Substitutions in a minibinder against cellulose synthase

The target was cellulose synthase from Alphaproteobacteria, possibly a single domain of it: MQIAMVDEVFANASAEQATSFFEAVGRRLAAALVLPSDDWLLPLEHAINGFWQPLGLGHVSLAIDKDGIAIIHDHHAAIGAARSPAWPQATAAVVFGAYCAWFAALGGAGAFHTRLVQQTSDQLVIHHGV

The starting design was a 77-residue minibinder: MRLSDEEEAREVFRRVFERFRDRILELMDDSPDPLGYAALLYFKDLGQEEFVERMIERLSRTDPVAARILRRALRRR

A model of the two together, with the target as the first chain:
Amino acid sequence: MQIAMVDEVFANASAEQATSFFEAVGRRLAAALVLPSDDWLLPLEHAINGFWQPLGLGHVSLAIDKDGIAIIHDHHAAIGAARSPAWPQATAAVVFGAYCAWFAALGGAGAFHTRLVQQTSDQLVIHHGV
Amino acid sequence: MRLSDEEEAREVFRRVFERFRDRILELMDDSPDPLGYAALLYFKDLGQEEFVERMIERLSRTDPVAARILRRALRRR
């Protein structure tokens, strides 16, 4: 049986601790991409996808609503990488951590927050807004 | 002053890594994957710089764009 590093981390720490570690990995990874400073979603979405796809961590769709930005991220961890039982959770944590880091600079005087709205085995829905 | 979320996560991983270092390095060497490559950013803080460089050089042969992203992330730390 093939065991991944992700499984070893989850086996030897609580789920909360392991998730926090992978969120921190995501925050560090985000520093490699400086988001474009314009107000159009397509350049932003394009830049983020140019980051995720080479890393094998999925792709994003961005949409604006009345309260902020919806971030819909498909990571396909359940389909393409049946590497370990913890893989979907770890992938979600990394991706969420990265969006938190990128969007922290966009907050309006502390009024905007980045939060996880929904998580499935192969998709995250994140909202940055009020 | 509380430890940042980053410092807490670093401490958790440090404990796991110190106890299971050889196992974790072996698993990454045998079956590297996108999350394993991303986690290398944290391995530099744990004194594993030669391993990190070897893994990123290995990645650069198959996916040079991903390797460039990881090298950039390492410089920003």
């Amino acid at each position: 049986m093939q065991i991944a590093m992700v499984d070893e981390v989850f086996a030897n720490a609580s789920a909360e601790q392991a998730t926090s570690f992978f969120e921190a990995v995501g925050r560090r990874l985000a520093a490699a991409l400086v988001l474009p400073s314009d107000d159009w979603l397509l350049p932003l979405e394009h830049a983020i996808n140019g980051f995720w796809q080479p890393l094998g961590l999925g792709h994003v769709s961005l949409a604006i609503d009345k309260d902020g930005i919806a971030i819909i991220h498909d990571h396909h961890a359940a389909i393409g990488a049946a590497r370990s039982p913890a893989w979907p959770q770890a992938t979600a944590a990394v991706v969420f951590g990265a969006y938190c880091a990128w969007f922290a600079a966009l907050g309006g005087a502390g009024a905007f927050h980045t939060r996880l709205v929904q998580q499935t085995s192969d998709q995250l829905v994140i909202h940055h807004g009020v | 002053m509380r430890l940042s979320d980053e410092e807490e996560a670093r401490e958790v991983f440090r404990r796991v890594f110190e106890r299971f270092r050889d196992r974790i390095l072996e698993l990454m060497d045998d079956s590297p994957d996108p999350l394993g490559y991303a986690a290398l950013l944290y391995f530099k803080d744990l004194g594993q710089e030669e391993f990190v460089e070897r893994m990123i050089e290995r990645l650069s042969r198959t996916d040079p764009v991903a390797a460039r992203i990881l090298r950039r992330a390492l410089r920003r730390r």

The site was largely helical. The binder's first helix lay along target Glu8, Val9, Asn12 and Phe21. Its second helix began at a hydrophobic patch around target Leu57 and Trp87 and ran past target Arg28, while its fourth covered target Phe51, Pro54 and Leu55. All structures and binding effects described here were computed, and none was checked by experiment.

1. L35F replaced a leucine near the start of the binder's second helix, nestled among target Val6, Leu57, Trp87, Ala90, Thr91 and Val94. The mutant ranked far lower than the starting design. The phenylalanine reached only target Val6 and Phe22, suggesting that the ring fitted the leucine's pocket poorly.

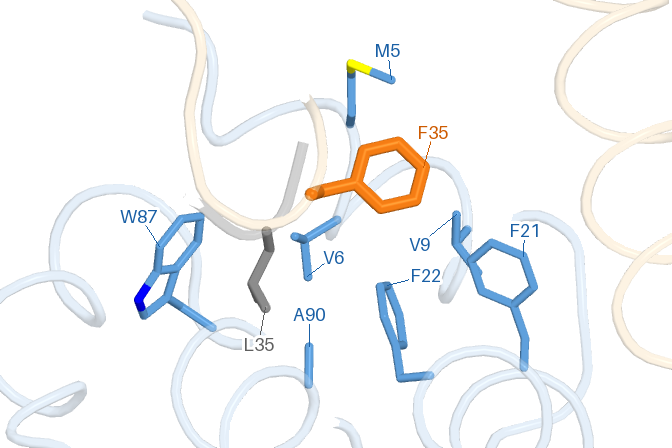
L35F near target Val6, Phe22 and Trp87, with the old side chain gray, the new one orange and target residues blue. In every panel, a dashed line is a polar contact in that particular model; only those that persist from model to model count as bonds in the text.

2. L35F + R72E paired that substitution with one in the fourth helix, where binder Arg72 hydrogen-bonded to the backbone of target Ala32. The modelled interaction was much weaker, and the starting design remained the running best. This time the ring kept most of the pocket contacts, missing target Val94, while the glutamate touched target Ala32 without the hydrogen bond. The phenylalanine, shared with the previous mutant, was the likelier culprit.

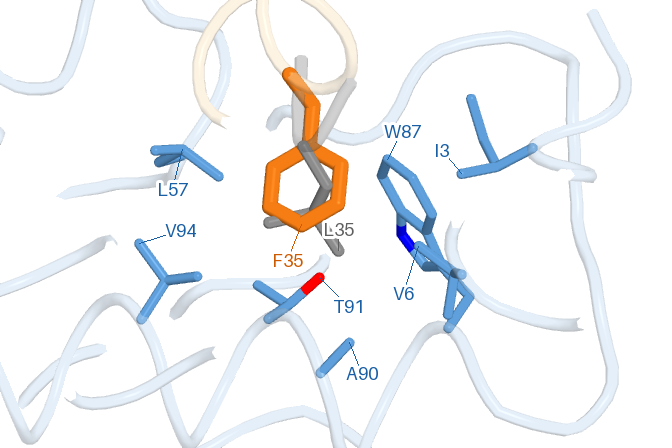
L35F among target Val6, Leu57, Trp87 and Val94.

3. F20Y + R72E combined the same exchange beside target Ala32 with one at binder Phe20, which rested against target Asn12 from the first helix. This was a better predicted binder and became the running best. The tyrosine kept that contact and added a hydrogen bond to target Asn12, while binder Glu72 again lacked the arginine's bond. The new hydroxyl was a plausible source of the gain, although neither substitution was tried alone.

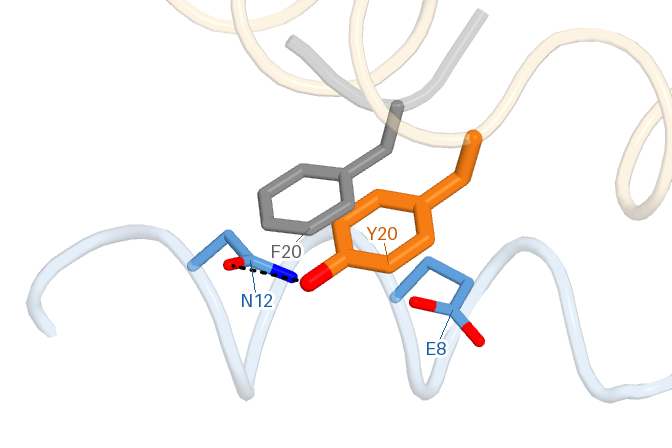
F20Y with target Glu8 and Asn12.

4. L27E altered a first-helix leucine that now lay against target Ala4. The modelled interaction got stronger, and the mutant was carried forward as the running best. The glutamate hydrogen-bonded to the backbone of target Ile3 and Ala4, and binder Tyr20 switched its hydrogen bond from target Asn12 to Glu8. Backbone amides at the start of a helix lack partners within it, so the carboxylate probably capped the target's first helix.

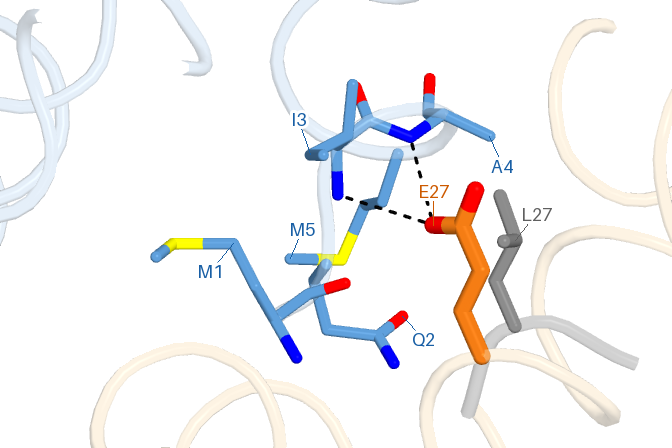
L27E beside target residues Met1 to Met5.

5. P34L removed the proline that opened the binder's second helix against target Gly56 and Leu57. Predicted binding fell sharply. The leucine met target Leu55 instead, and the salt bridge from binder Arg23 to target Glu8 disappeared. Proline's compact, rigid ring may have set the position of this corner.

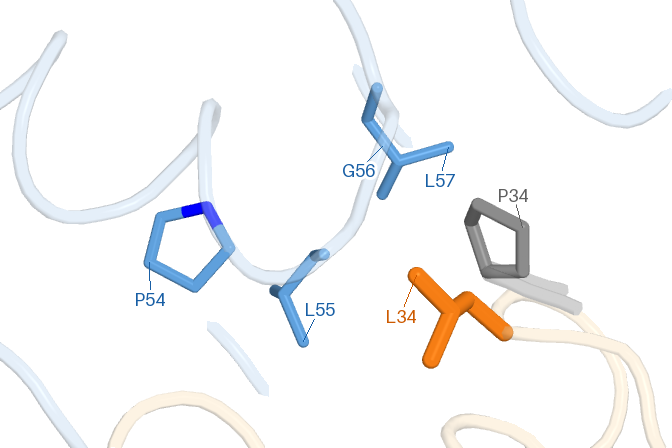
P34L with target Leu55, Gly56 and Leu57.

6. V16L + V65F enlarged binder Val16, which touched target Glu8, Val9 and Asn12, and binder Val65, which touched target Pro54. The pair ranked far lower. No reliable binding arrangement emerged, so crowding at either position was only a guess.

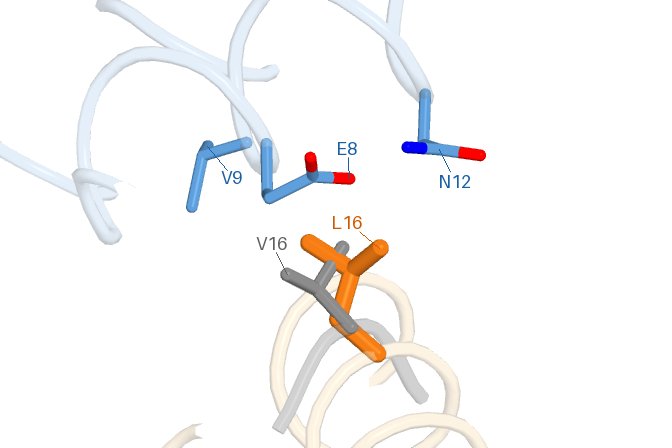
V16L with target Glu8, Val9 and Asn12.

7. Y20L replaced the binder tyrosine that leaned on target Glu8 and hydrogen-bonded to it. The result was a much poorer predicted binder. The leucine turned to target Met5, while binder Ile24 lost touch with target Ala4 and Met5. The ring and its hydroxyl seemed to help hold this stretch of helix in place.

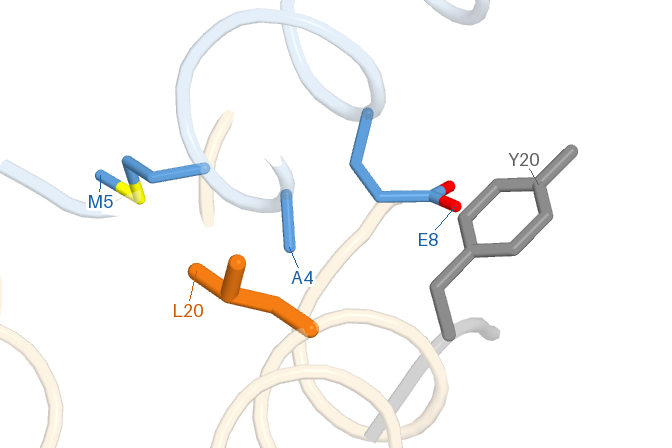
Y20L with target Ala4, Met5 and Glu8, the old binder superposed on the new pose.

8. E27Y + S31L changed binder Glu27, bonded to the backbone of target Ile3 and Ala4, and the binder loop residue Ser31, whose main chain bonded to that of target Met1. The modelled interaction weakened greatly. The tyrosine lay against target Gln2, and the leucine found no lasting partner. Losing the hydrogen bonds to the target's amino terminus was the likely cost, though the substitutions could not be separated.

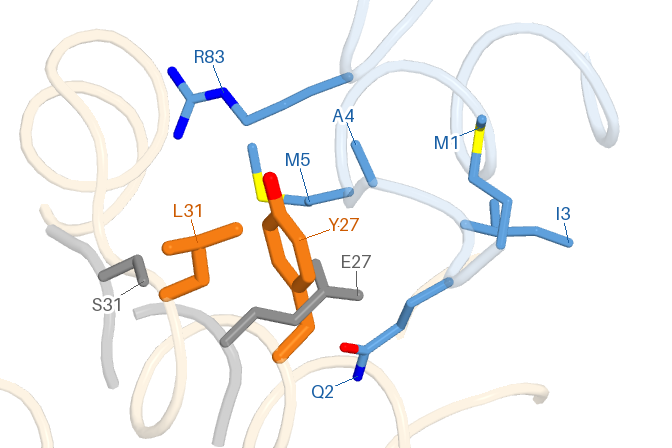
E27Y + S31L alongside target residues Met1 to Met5.

9. Y20D + Y42M replaced binder Tyr20, the partner of target Glu8, and binder Tyr42, which spanned target Phe21, Ala24, Val25 and Arg28 and hydrogen-bonded to the Ala24 backbone. This mutant ranked lower. The aspartate made no persistent contact, perhaps being too short and repelled by target Glu8. The methionine preserved the nonpolar packing but gave up target Arg28 and the hydrogen bond. The contacts did not explain why the drop was milder than for Y20L.

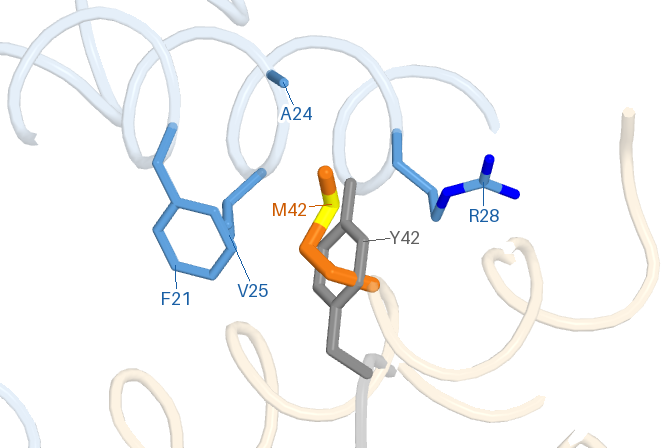
Y42M against target Phe21, Ala24, Val25 and Arg28.

10. D33W + R77A involved binder Asp33, a loop residue that bonded to the backbone of target Met1 and Gln2 and touched Trp87, and the binder's terminal Arg77, close to the like-charged target Arg28. It was a far poorer predicted binder. The tryptophan touched target Gln2 and Trp87 without the hydrogen bonds, and the alanine only grazed target Arg28. Any relief of charge repulsion was apparently outweighed by the losses.

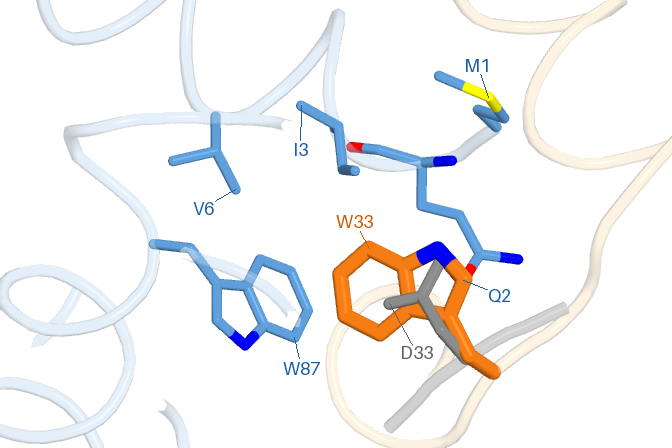
D33W with target Met1, Gln2 and Trp87.

11. A9V + R23E changed binder Ala9, set against target Ser20 and Phe21, and binder Arg23, which touched target Ala4 and formed a salt bridge with Glu8. The ranking dropped steeply. The valine kept the alanine's contacts and added target Gln17, but the glutamate engaged nothing consistently. Reversing the charge opposite target Glu8 was a likely cause, though the larger valine may have contributed.

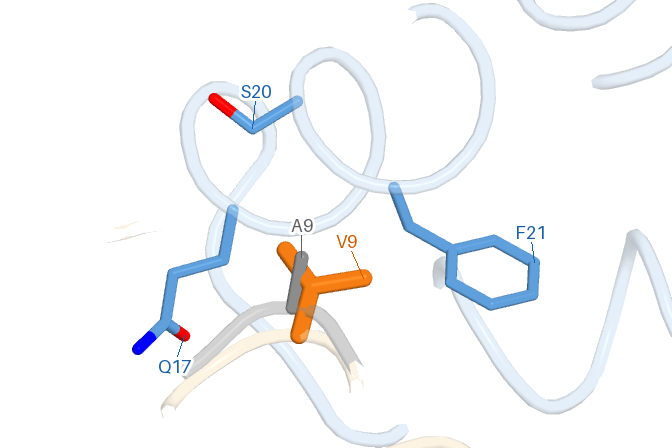
A9V with target Gln17, Ser20 and Phe21.

12. A66D put a charge in the binder's fourth helix, where the alanine rested on target Pro54. The modelled interaction became much weaker. No dependable pose was found, but covering a carboxylate with this nonpolar surface would be expected to cost hydration without repaying it.

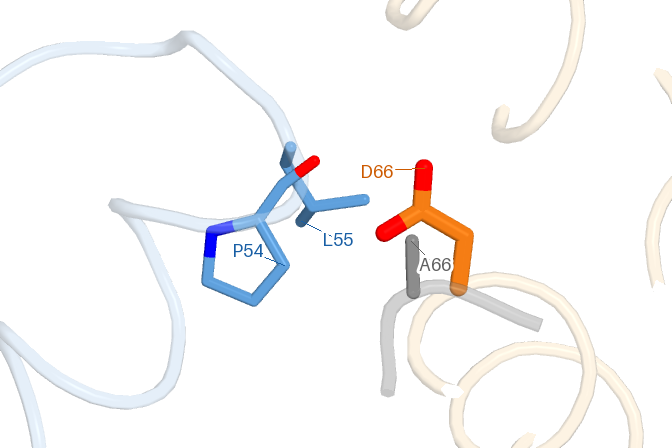
A66D near target Pro54 and Leu55.

13. R15K + I69M exchanged binder Arg15, which only brushed target Asn12, and binder Ile69, seated on target Phe51, Pro54 and Leu55. Together they ranked far lower. The complex could not be modelled with confidence. Suspicion fell on the more involved position, where a flexible methionine might have fitted less well than the branched isoleucine.

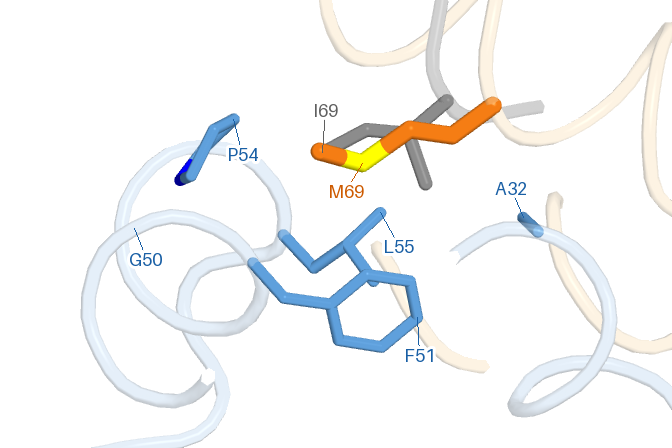
I69M with target Phe51, Pro54 and Leu55.

14. A9W + A66Q enlarged the binder alanines facing target Ser20 and Phe21 in one case and target Pro54 in the other. Predicted binding was far poorer. The tryptophan spread across target Val9, Ala13, Gln17, Ala18 and Phe21, the glutamine met target Leu55, and binder Glu6 lost its salt bridge to target Arg27. The extra bulk probably displaced the binder, so broader contact did not mean a better fit.

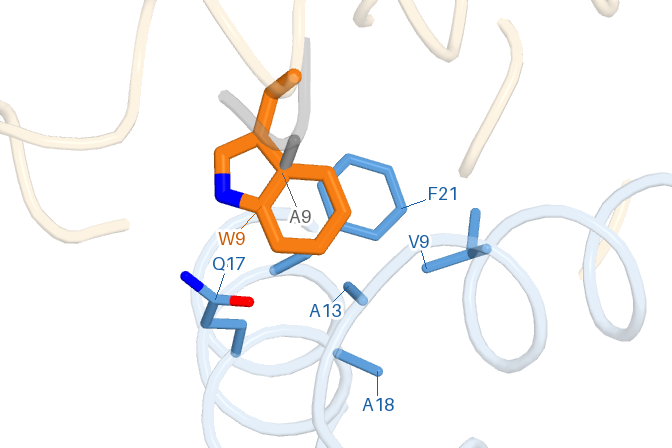
A9W with target Val9, Ala13, Gln17, Ala18 and Phe21, the old binder superposed on the new pose.

15. A9K + F13M changed binder Ala9 again, together with binder Phe13, which lay against target Met5 and Phe21. The mutant fell far below the running best. With no trustworthy pose, the cause was uncertain, but a long charged side chain and the loss of a ring could each have disturbed the packing around target Phe21.

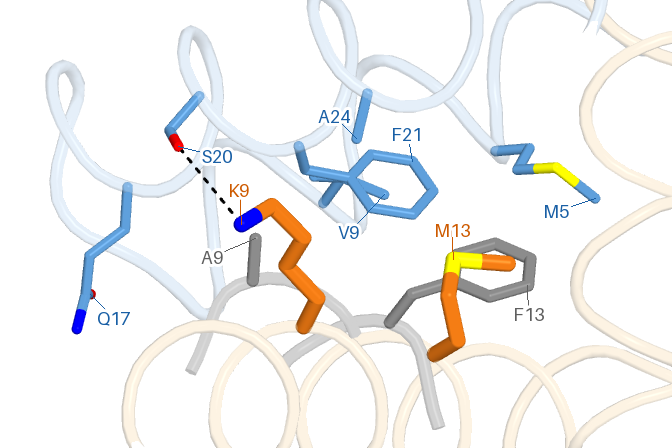
A9K + F13M with target Met5, Ser20 and Phe21.

16. P34I placed a branched side chain where the binder's proline met target Gly56 and Leu57. It gave a much weaker modelled interaction. The isoleucine contacted target Leu55 and Trp87 instead, and binder Glu27 lost its bond to target Ala4. As with leucine, hydrophobicity seemed unable to make up for the proline's shape.

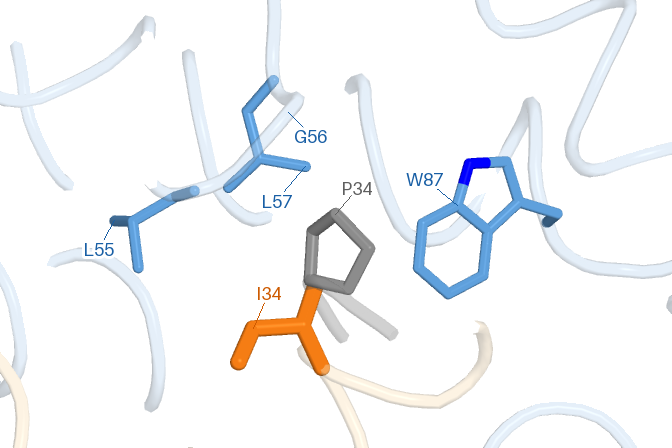
P34I with target Leu55, Gly56, Leu57 and Trp87.

17. Y20M + D45L removed the hydrogen bond from binder Tyr20 to target Glu8 and the salt bridge from binder Asp45 to target Arg28. This ranked far lower. The model gave no convincing placement, but neither nonpolar replacement could have satisfied those charged partners.

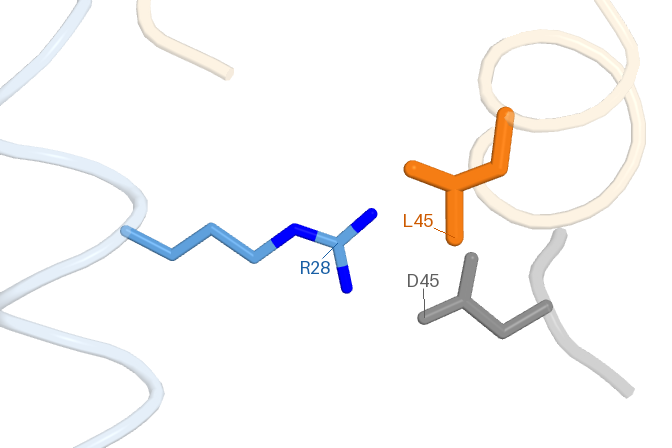
D45L near target Arg28, the mutant superposed on the earlier design's pose.

18. E8A shortened a first-helix glutamate of the binder that made only glancing contact with target Gln17. The ranking was essentially unchanged, and the substitution was not kept. The alanine had no regular contact with the target, as expected for a peripheral position that contributed little.

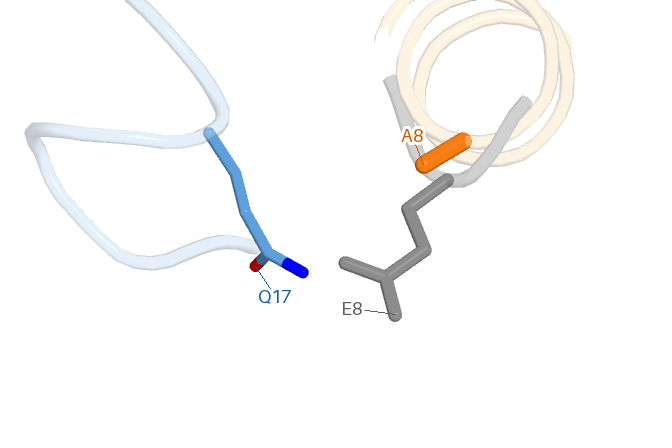
E8A near target Gln17.

19. Y20V + L41N replaced binder Tyr20, opposite target Glu8, and binder Leu41, which lay against target Arg28 and Leu29 and bonded to Arg28 through its own backbone. The mutant was a far poorer predicted binder. It yielded no reliable pose. Losing the tyrosine may have been enough, though asparagine would also have been a poor match for target Leu29.

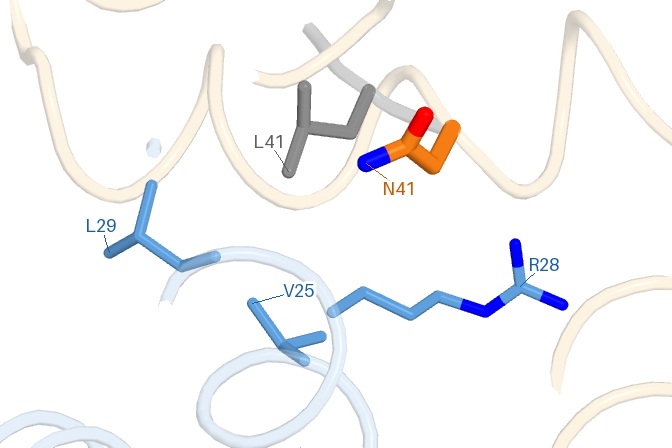
L41N with target Val25, Arg28 and Leu29.

The best design overall was mutant 4, carrying F20Y + L27E + R72E, and it ranked far higher than the start, with a confidently modelled interface: MRLSDEEEAREVFRRVFERYRDRILEEMDDSPDPLGYAALLYFKDLGQEEFVERMIERLSRTDPVAARILREALRRR

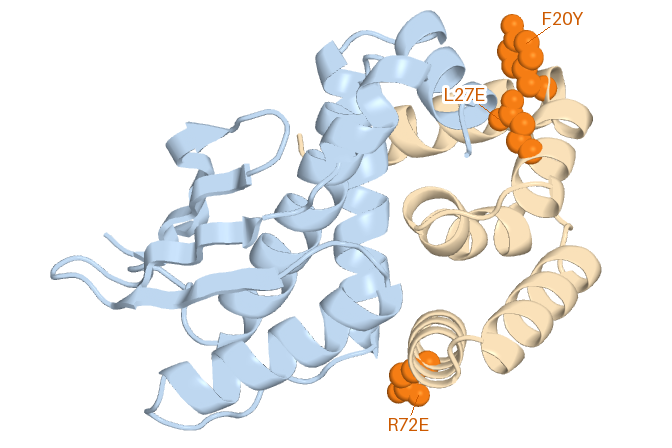
The final complex, with the target pale blue, the binder pale orange and the side chains that differ from the start as orange spheres.

The predictions favored a binder that met the target's amino-terminal end with polar groups. Single substitutions supported glutamate at binder position 27, bonded to the backbone of target Ile3 and Ala4, and tyrosine at position 20, facing target Glu8. Paired substitutions pointed less directly to keeping binder Asp33 at the target's terminus, Arg23 opposite target Glu8, and Tyr42 and Asp45 beside target Arg28.

On the nonpolar surfaces, the predictions favored a close fit over added bulk: binder Pro34 at target Gly56 and Leu57, Leu35 by target Trp87, and Ala66 on target Pro54. With less certainty, they favored keeping binder Ala9 and Phe13 at target Phe21, Leu41 at target Leu29, and Ile69 at target Leu55. They argued against enlarging snug side chains, putting a charge against target Pro54, or trading hydrogen bonds and salt bridges for hydrophobic contact.